# Mutations at a nanobody interface with YdhR

The target is the putative monooxygenase YdhR from Pseudonocardiaceae.

Target sequence: MYALHITFTSSAPAEQTRDGAVAFAEALRTVPGFVAKTWLVNGSHHGGFYLFTDRAAAEAYRDGPLVDGLRRHPAFADLEVRGWDVDESLGALTHA

Starting nanobody sequence: EVQLVESGGGLVQPGGSLTLSCAASGFRFRIYDMAWYRQAPGKKRELVAGISLLLYKEYMDSVKGRFTISRDNAKNSVYLQMNSLRAEDTAVYYCARVDGYSFYDIEYNHWGQGTLVTVSS

The predicted pose of the binder on its target:
Amino acid sequence: MYALHITFTSSAPAEQTRDGAVAFAEALRTVPGFVAKTWLVNGSHHGGFYLFTDRAAAEAYRDGPLVDGLRRHPAFADLEVRGWDVDESLGALTHA
Amino acid sequence: EVQLVESGGGLVQPGGSLTLSCAASGFRFRIYDMAWYRQAPGKKRELVAGISLLLYKEYMDSVKGRFTISRDNAKNSVYLQMNSLRAEDTAVYYCARVDGYSFYDIEYNHWGQGTLVTVSS
């Protein structure tokens, strides 16, 4: 598995972006190789931990239209993407 | 192949209402921004309303409060509700899949054939 950590800030209240987040989640479920997303929020900071079946799937998503949509959203700024190999043996010890 | 089919245009009196529909096929609709543009004779094609894949909406100033854009990702459709129509709204209305960096970057958009809206007394 391969993980992405994506973060950004939002200048819009969560209520104004909630319907878009639901639409994003529904589109995300159709992404090839997508496994799971943990949705993150802390004040105006938003993001997620994403799991993909492999690095190629994660990189296609990173460079694909959904992440481009986040970059284009006028209320979102400072989008950062980091990629990580998953340590599955340590993960099995914590069930992560 | 990308296909966009507009419907709902016609003749209407000032103050009237119309709903435009656009049925999309041939691409993964829910991951694209969509928009309505219009072109009056002798004028440049201009943005009327756009709706992003994240449901962010943008309107040209002259239609704010009168027009509403929406999309239905389950039906691969985008709609334009036009209320309080005026003579200056007379134009051919085009549905588009937005492929540029913004609703104003239209060079690479995919376009429907257009539907004529005529507002006259």

All structures and all verdicts on binding here come from computation rather than experiment.

## The CDR2 patch and the charged residues of CDR1

Trial 1 makes the mutations Leu54Phe and Leu55Phe in the nanobody's CDR2 loop (residues are numbered sequentially along each chain), and the design comes out behind in the prediction. In the parent sequence, Leu54 rests against the target's Phe24, Leu70 and His73, while Leu55 lies along a target helix at Asp19, Gly20 and Ala23. With phenylalanine at both positions, the nanobody can no longer be placed reliably. The rings are still hydrophobic but may be too large or rigid for this surface, although neither mutation can be singled out.

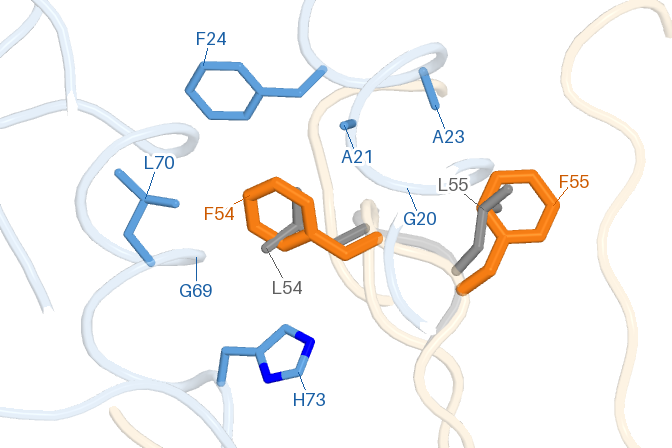
Leu54Phe and Leu55Phe near target residues including Gly20, Ala23, Phe24, Leu70 and His73, with old side chains in gray, new ones in orange and target residues in blue. Throughout, dashed lines are the polar contacts of just the one model drawn; the text goes by what most predictions agree on, which may be fewer bonds.

Trial 2 introduces Arg30Lys in CDR1 and is expected to give a weaker binder. The parent's Arg30 forms a salt bridge with target Glu26 and touches Ala27 on the same helix, whereas the variant has no dependable binding mode. Lysine keeps the charge but is shorter and lacks the broad guanidinium group, so a positive charge alone does not seem to satisfy this position.

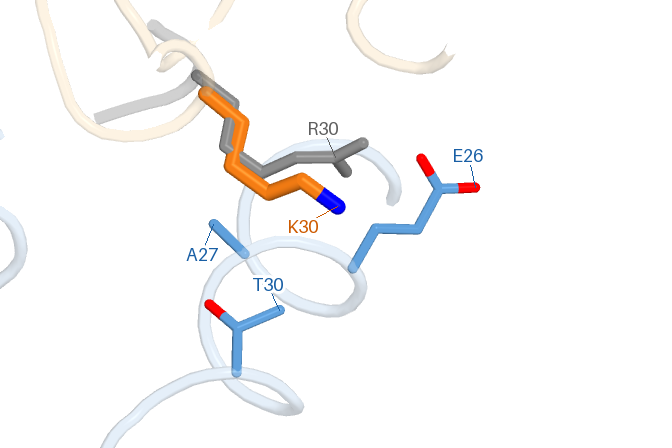
Arg30Lys beside the target's Glu26, Ala27 and Thr30.

With Tyr56Val in CDR2, trial 3 falls behind the parent sequence in the prediction. Tyr56 lies against His73 and Pro74 in a target loop, and both residues have rings that pair well with an aromatic face. A short, branched valine probably cannot cover the same surface, though the modelled complex is too uncertain to show where it sits.

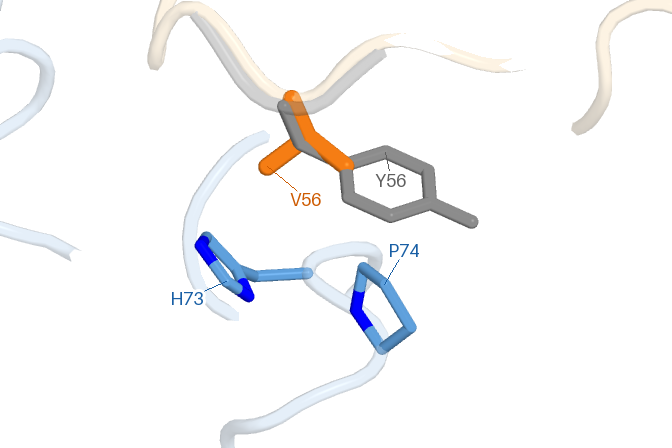
Tyr56Val with the target's His73 and Pro74.

Trial 4 combines Asp33Thr in CDR1 with Tyr56Ala in CDR2, and the result is predicted to bind more weakly. Neutral threonine cannot reproduce the salt bridge from Asp33 to target Arg72, and alanine lacks the ring that meets target His73 and Pro74. No trustworthy arrangement of the two chains emerges. Either loss could be responsible, and the starting design remains the parent sequence.

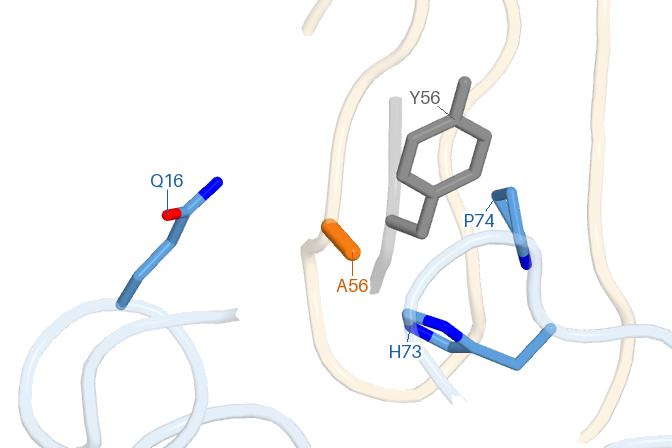
Tyr56Ala shown with target residues Gln16, His73 and Pro74.

In trial 5, Arg30Leu comes out ahead in the prediction. Leucine gives up the salt bridge to target Glu26 but keeps the contact with Ala27, and the nanobody's nearby Arg28 gains a hydrogen bond to the backbone of target Thr30. Taken with the lysine result, this suggests that a nonpolar fit against the alanine's methyl group is worth more here than a charge pair. Salt bridges near solvent often yield little, because both partners must shed water to form them. Leu30 is carried forward.

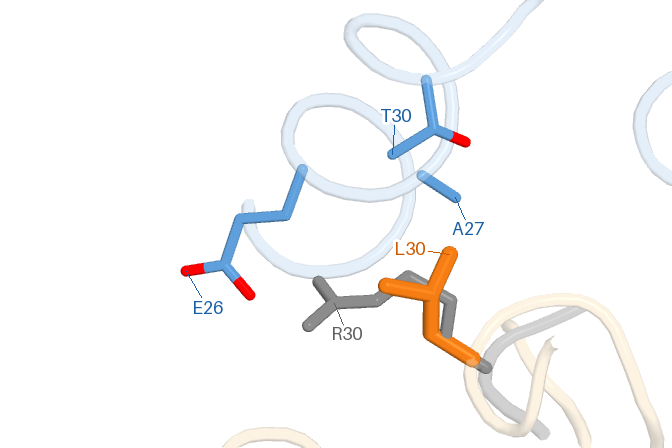
Arg30Leu next to Glu26, Ala27 and Thr30 of the target.

Trial 6 adds Leu30Ile and Tyr56Asp to the new parent sequence, giving a design expected to be a much weaker binder. Leu30 had touched target Ala27, and Tyr56 had covered target His73 and Pro74, but the variant's position on the target is unresolved. Isoleucine branches closer to the backbone, and aspartate puts a small charged group in place of a ring. The outcome fits the earlier losses of Tyr56, although the isoleucine's share is unknown.

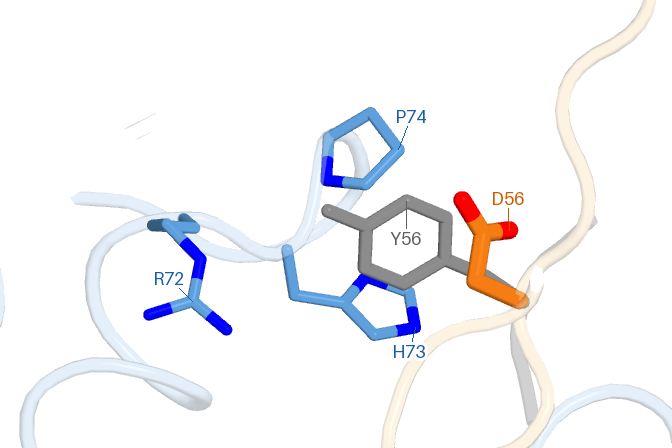
Tyr56Asp alongside the target's Arg72, His73 and Pro74.

## The CDR1 contact with target Thr30

Trial 7 tests Arg28Asn, which comes out far ahead in the prediction. Arg28 had hydrogen bonded to target Thr30, including its backbone. Asn28 still bonds to Thr30 but lacks the backbone interaction, so the contacts alone do not explain so large a gain. One possibility is that a short, neutral amide reaches the threonine at less cost than a long, flexible, charged side chain. Asn28 joins Leu30 in the parent sequence.

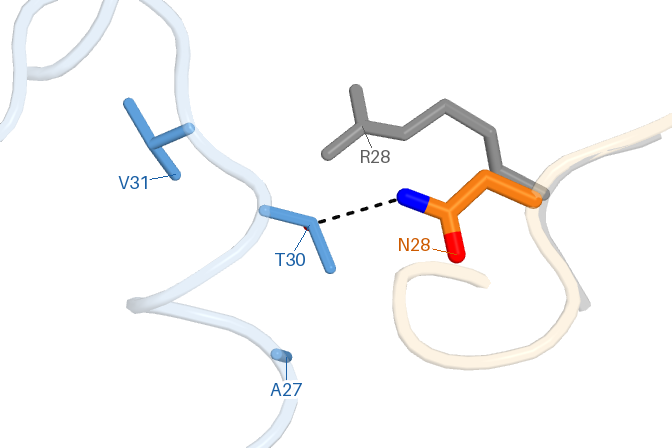
Arg28Asn near target residues Ala27, Thr30 and Val31.

Asn28Phe follows in trial 8, and predicted binding is much weaker. The phenylalanine side chain has no polar group to replace the asparagine's hydrogen bond to target Thr30, and the nanobody loses its well-defined placement. Both the added bulk and the lost polarity may count against it.

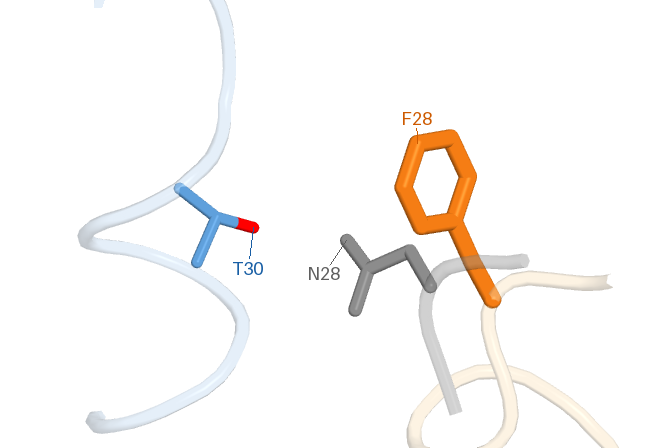
Asn28Phe and the target's Thr30.

## Hydrophobic contacts on the target helices

Trial 9 makes the CDR2 mutation Leu54Asp and comes out behind in the prediction. In the parent sequence, Leu54 sits among the target's Phe24, Gly69, Leu70 and His73. Asp54 leaves that cluster and touches target Gly20 instead, plausibly because a carboxylate is poorly suited to largely nonpolar surroundings. Elsewhere, nanobody Ile31, Tyr32 and Asp33 gain close contact with target Ala27, Pro65 and Arg72, respectively, but these additions evidently do not compensate.

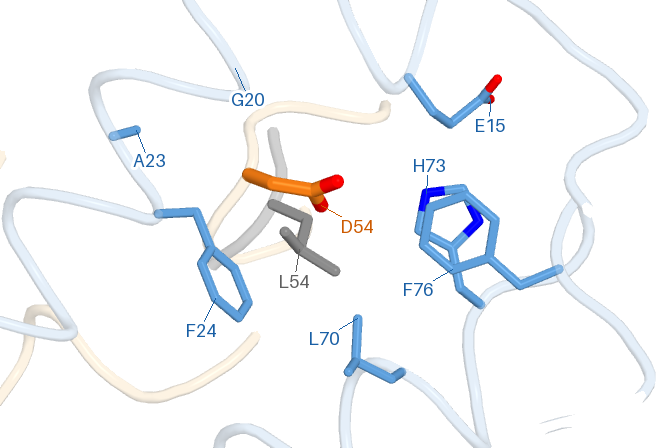
Leu54Asp among target residues including Gly20, Phe24, Leu70, His73 and Phe76.

In trial 10, Ile31Asn in CDR1 yields a design expected to be a weaker binder. Ile31 spans Pro65 and Leu66 on a target helix, while Asn31 reaches only Pro65. The amide that suits position 28, opposite a threonine, here faces hydrocarbon side chains. The loss of hydrophobic contact with Leu66 is the likely cost.

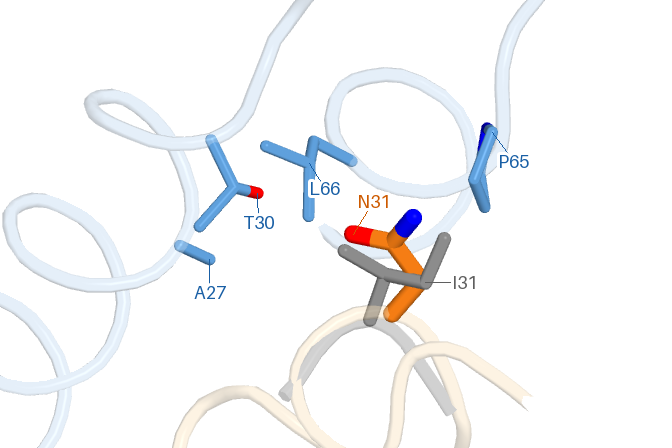
Ile31Asn with the target's Ala27, Thr30, Pro65 and Leu66.

## The surfaces around target Arg72 and Ala27

Trial 11 pairs Asp33Glu in CDR1 with Tyr101Trp in CDR3, and the prediction puts it far behind the parent sequence. Glu33 preserves the salt bridge to target Arg72. Tyr101 leans on that same arginine in the parent, and the larger tryptophan keeps this contact while extending to target Asp68. These contacts do not account for the drop, and this trial alone cannot divide it between the mutations.

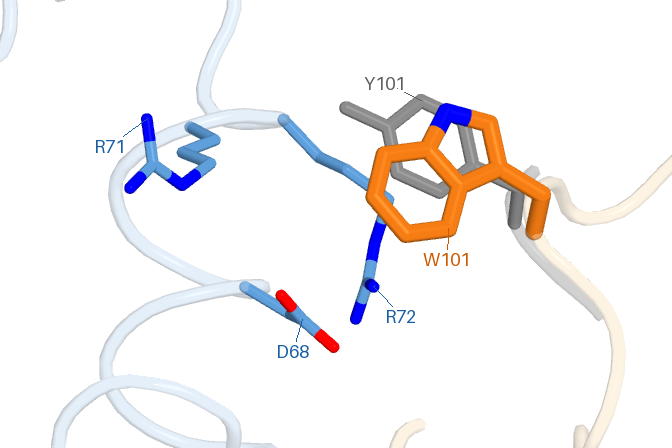
Tyr101Trp beside target residues Asp68, Arg71 and Arg72.

Leu30Gln, the mutation in trial 12, is expected to weaken binding. Glutamine touches target Ala27 as leucine does, and nanobody Ile31, Tyr32 and Leu53 pick up contacts with target Ala27, Pro65 and Phe24, respectively. The difference may therefore lie in the kind of surface offered to Ala27. As the arginine and lysine variants also suggest, a polar tip appears to suit this site less well than leucine's nonpolar one.

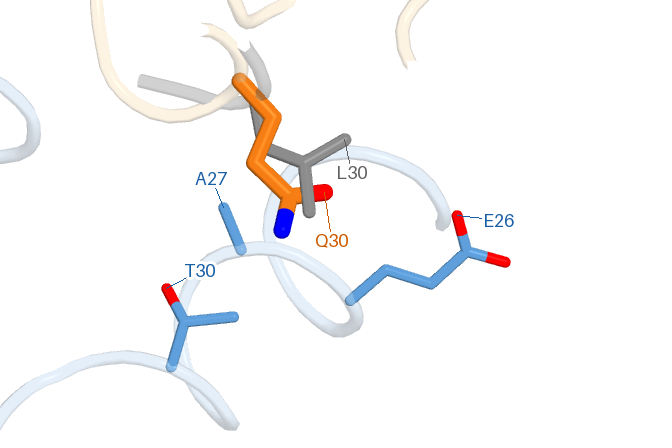
Leu30Gln shown with Glu26, Ala27 and Thr30 of the target.

Trial 13 combines Asn28Lys with Tyr101Trp and comes out far behind in the prediction. Lys28 keeps a hydrogen bond to target Thr30, adds bonding to its backbone and lies against it. Trp101 reaches target Asp68 and Arg71 as well as Arg72. Again, a wider set of contacts does not bring a better outcome. Lysine restores a long, positive side chain where arginine fared worse than asparagine, and tryptophan is shared with trial 11, so both mutations are plausible causes.

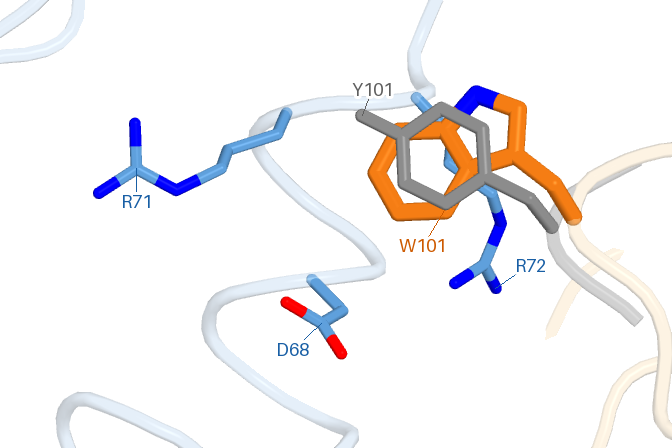
Tyr101Trp in trial 13, with the target's Asp68, Arg71 and Arg72.

For trial 14, Leu53Asn in CDR2 accompanies Tyr101Glu in CDR3, and the design is expected to be a weaker binder. Asn53 stays against target Leu66, but a polar amide now replaces a leucine-to-leucine contact. Glu101 only grazes target Arg72. Nanobody Tyr32 gains contact with target Pro65, and the backbone of nanobody Gly100 forms a hydrogen bond to Arg72. A poorer hydrophobic match at position 53 is a reasonable explanation, though neither mutation is tested alone.

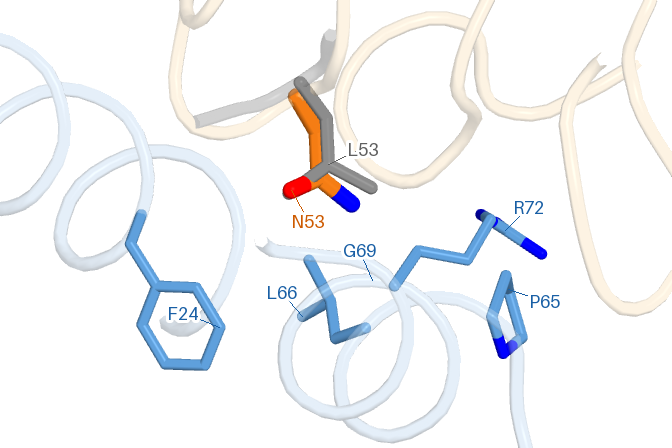
Leu53Asn near the target's Phe24, Pro65, Leu66, Gly69 and Arg72.

Trial 15 tests Asp33Glu by itself, and it trails the parent sequence in the prediction. The salt bridge to target Arg72 persists, so the extra methylene group may impose a less favorable geometry or add flexibility that must be lost on binding. Trial 11 starts from the same parent and falls much further, which suggests that Tyr101Trp carries its own penalty, at least alongside Glu33.

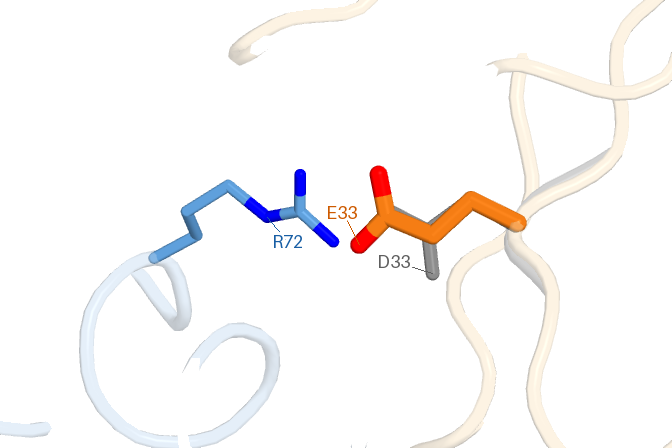
Asp33Glu opposite the target's Arg72.

Trial 16 introduces Tyr32His in CDR1 and Tyr101Asp in CDR3, and the pair comes out ahead in the prediction. Neither tyrosine nor histidine at position 32 makes lasting contact with the target, and Asp101 only brushes target Arg72, against which Tyr101 had rested. Direct contacts thus leave the gain unexplained. A small acidic residue may complement the positive charge around target Arg71 and Arg72, or His32 may influence the shape of CDR1, but the effects cannot be separated. Both mutations are kept.

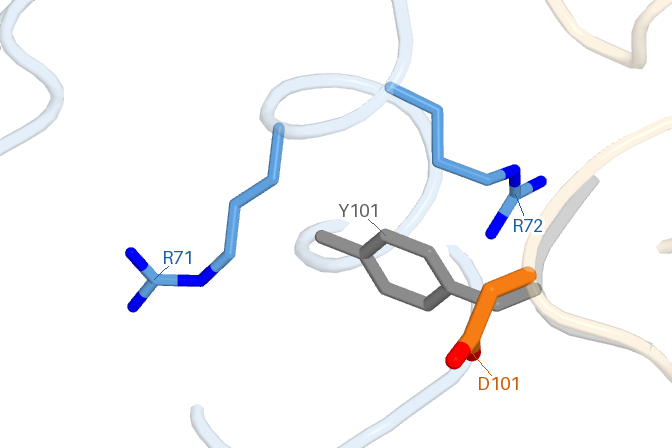
Tyr101Asp next to target residues Arg71 and Arg72.

## The interface as a whole

The best design is that of trial 16, which carries Arg28Asn, Arg30Leu, Tyr32His and Tyr101Asp. It is expected to be a much stronger binder than the starting nanobody, and its interface is modelled with confidence.

Final nanobody sequence: EVQLVESGGGLVQPGGSLTLSCAASGFNFLIHDMAWYRQAPGKKRELVAGISLLLYKEYMDSVKGRFTISRDNAKNSVYLQMNSLRAEDTAVYYCARVDGDSFYDIEYNHWGQGTLVTVSS

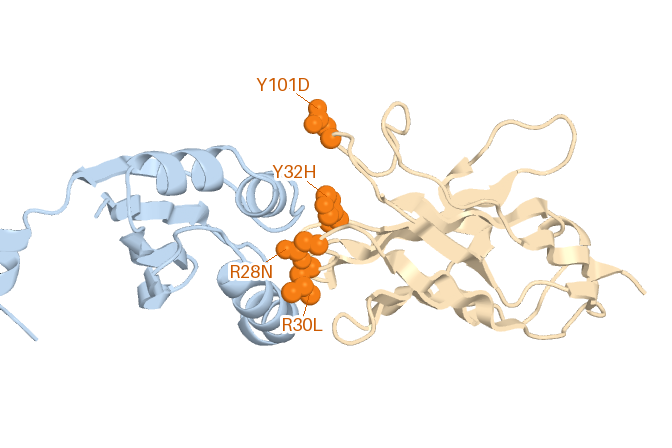
The whole final complex, with the target in pale blue, the nanobody in pale orange and the side chains that differ from the start as orange spheres.

The predictions favor a binder that covers the target's helices with medium-sized aliphatic side chains. From CDR1, Leu30 meets target Ala27 and Ile31 meets target Pro65 and Leu66. From CDR2, Leu53 also touches Leu66, Leu54 sits among target Phe24, Gly69, Leu70 and His73, and Leu55 lies over target Asp19, Gly20 and Ala23. Beside them, the aromatic ring of Tyr56 covers target His73 and Pro74. Single mutations support these preferences at positions 30, 31, 54 and 56, while the evidence at 53 and 55 comes only from pairs.

For polar contacts, the predictions favor short side chains: asparagine at position 28 to hydrogen bond with target Thr30, and aspartate at 33 to form a salt bridge with target Arg72. His32 and Asp101 are favored as a pair, although they contribute little direct contact.

The predictions disfavor polar or charged replacements at the aliphatic positions, loss of the ring at 56, long or bulky residues at 28, glutamate at 33 and phenylalanine at 54 and 55 together. Tryptophan at 101 is probably also best avoided. On this target, predicted binding appears to depend more on matching each side chain's size and polarity to its site than on adding contacts.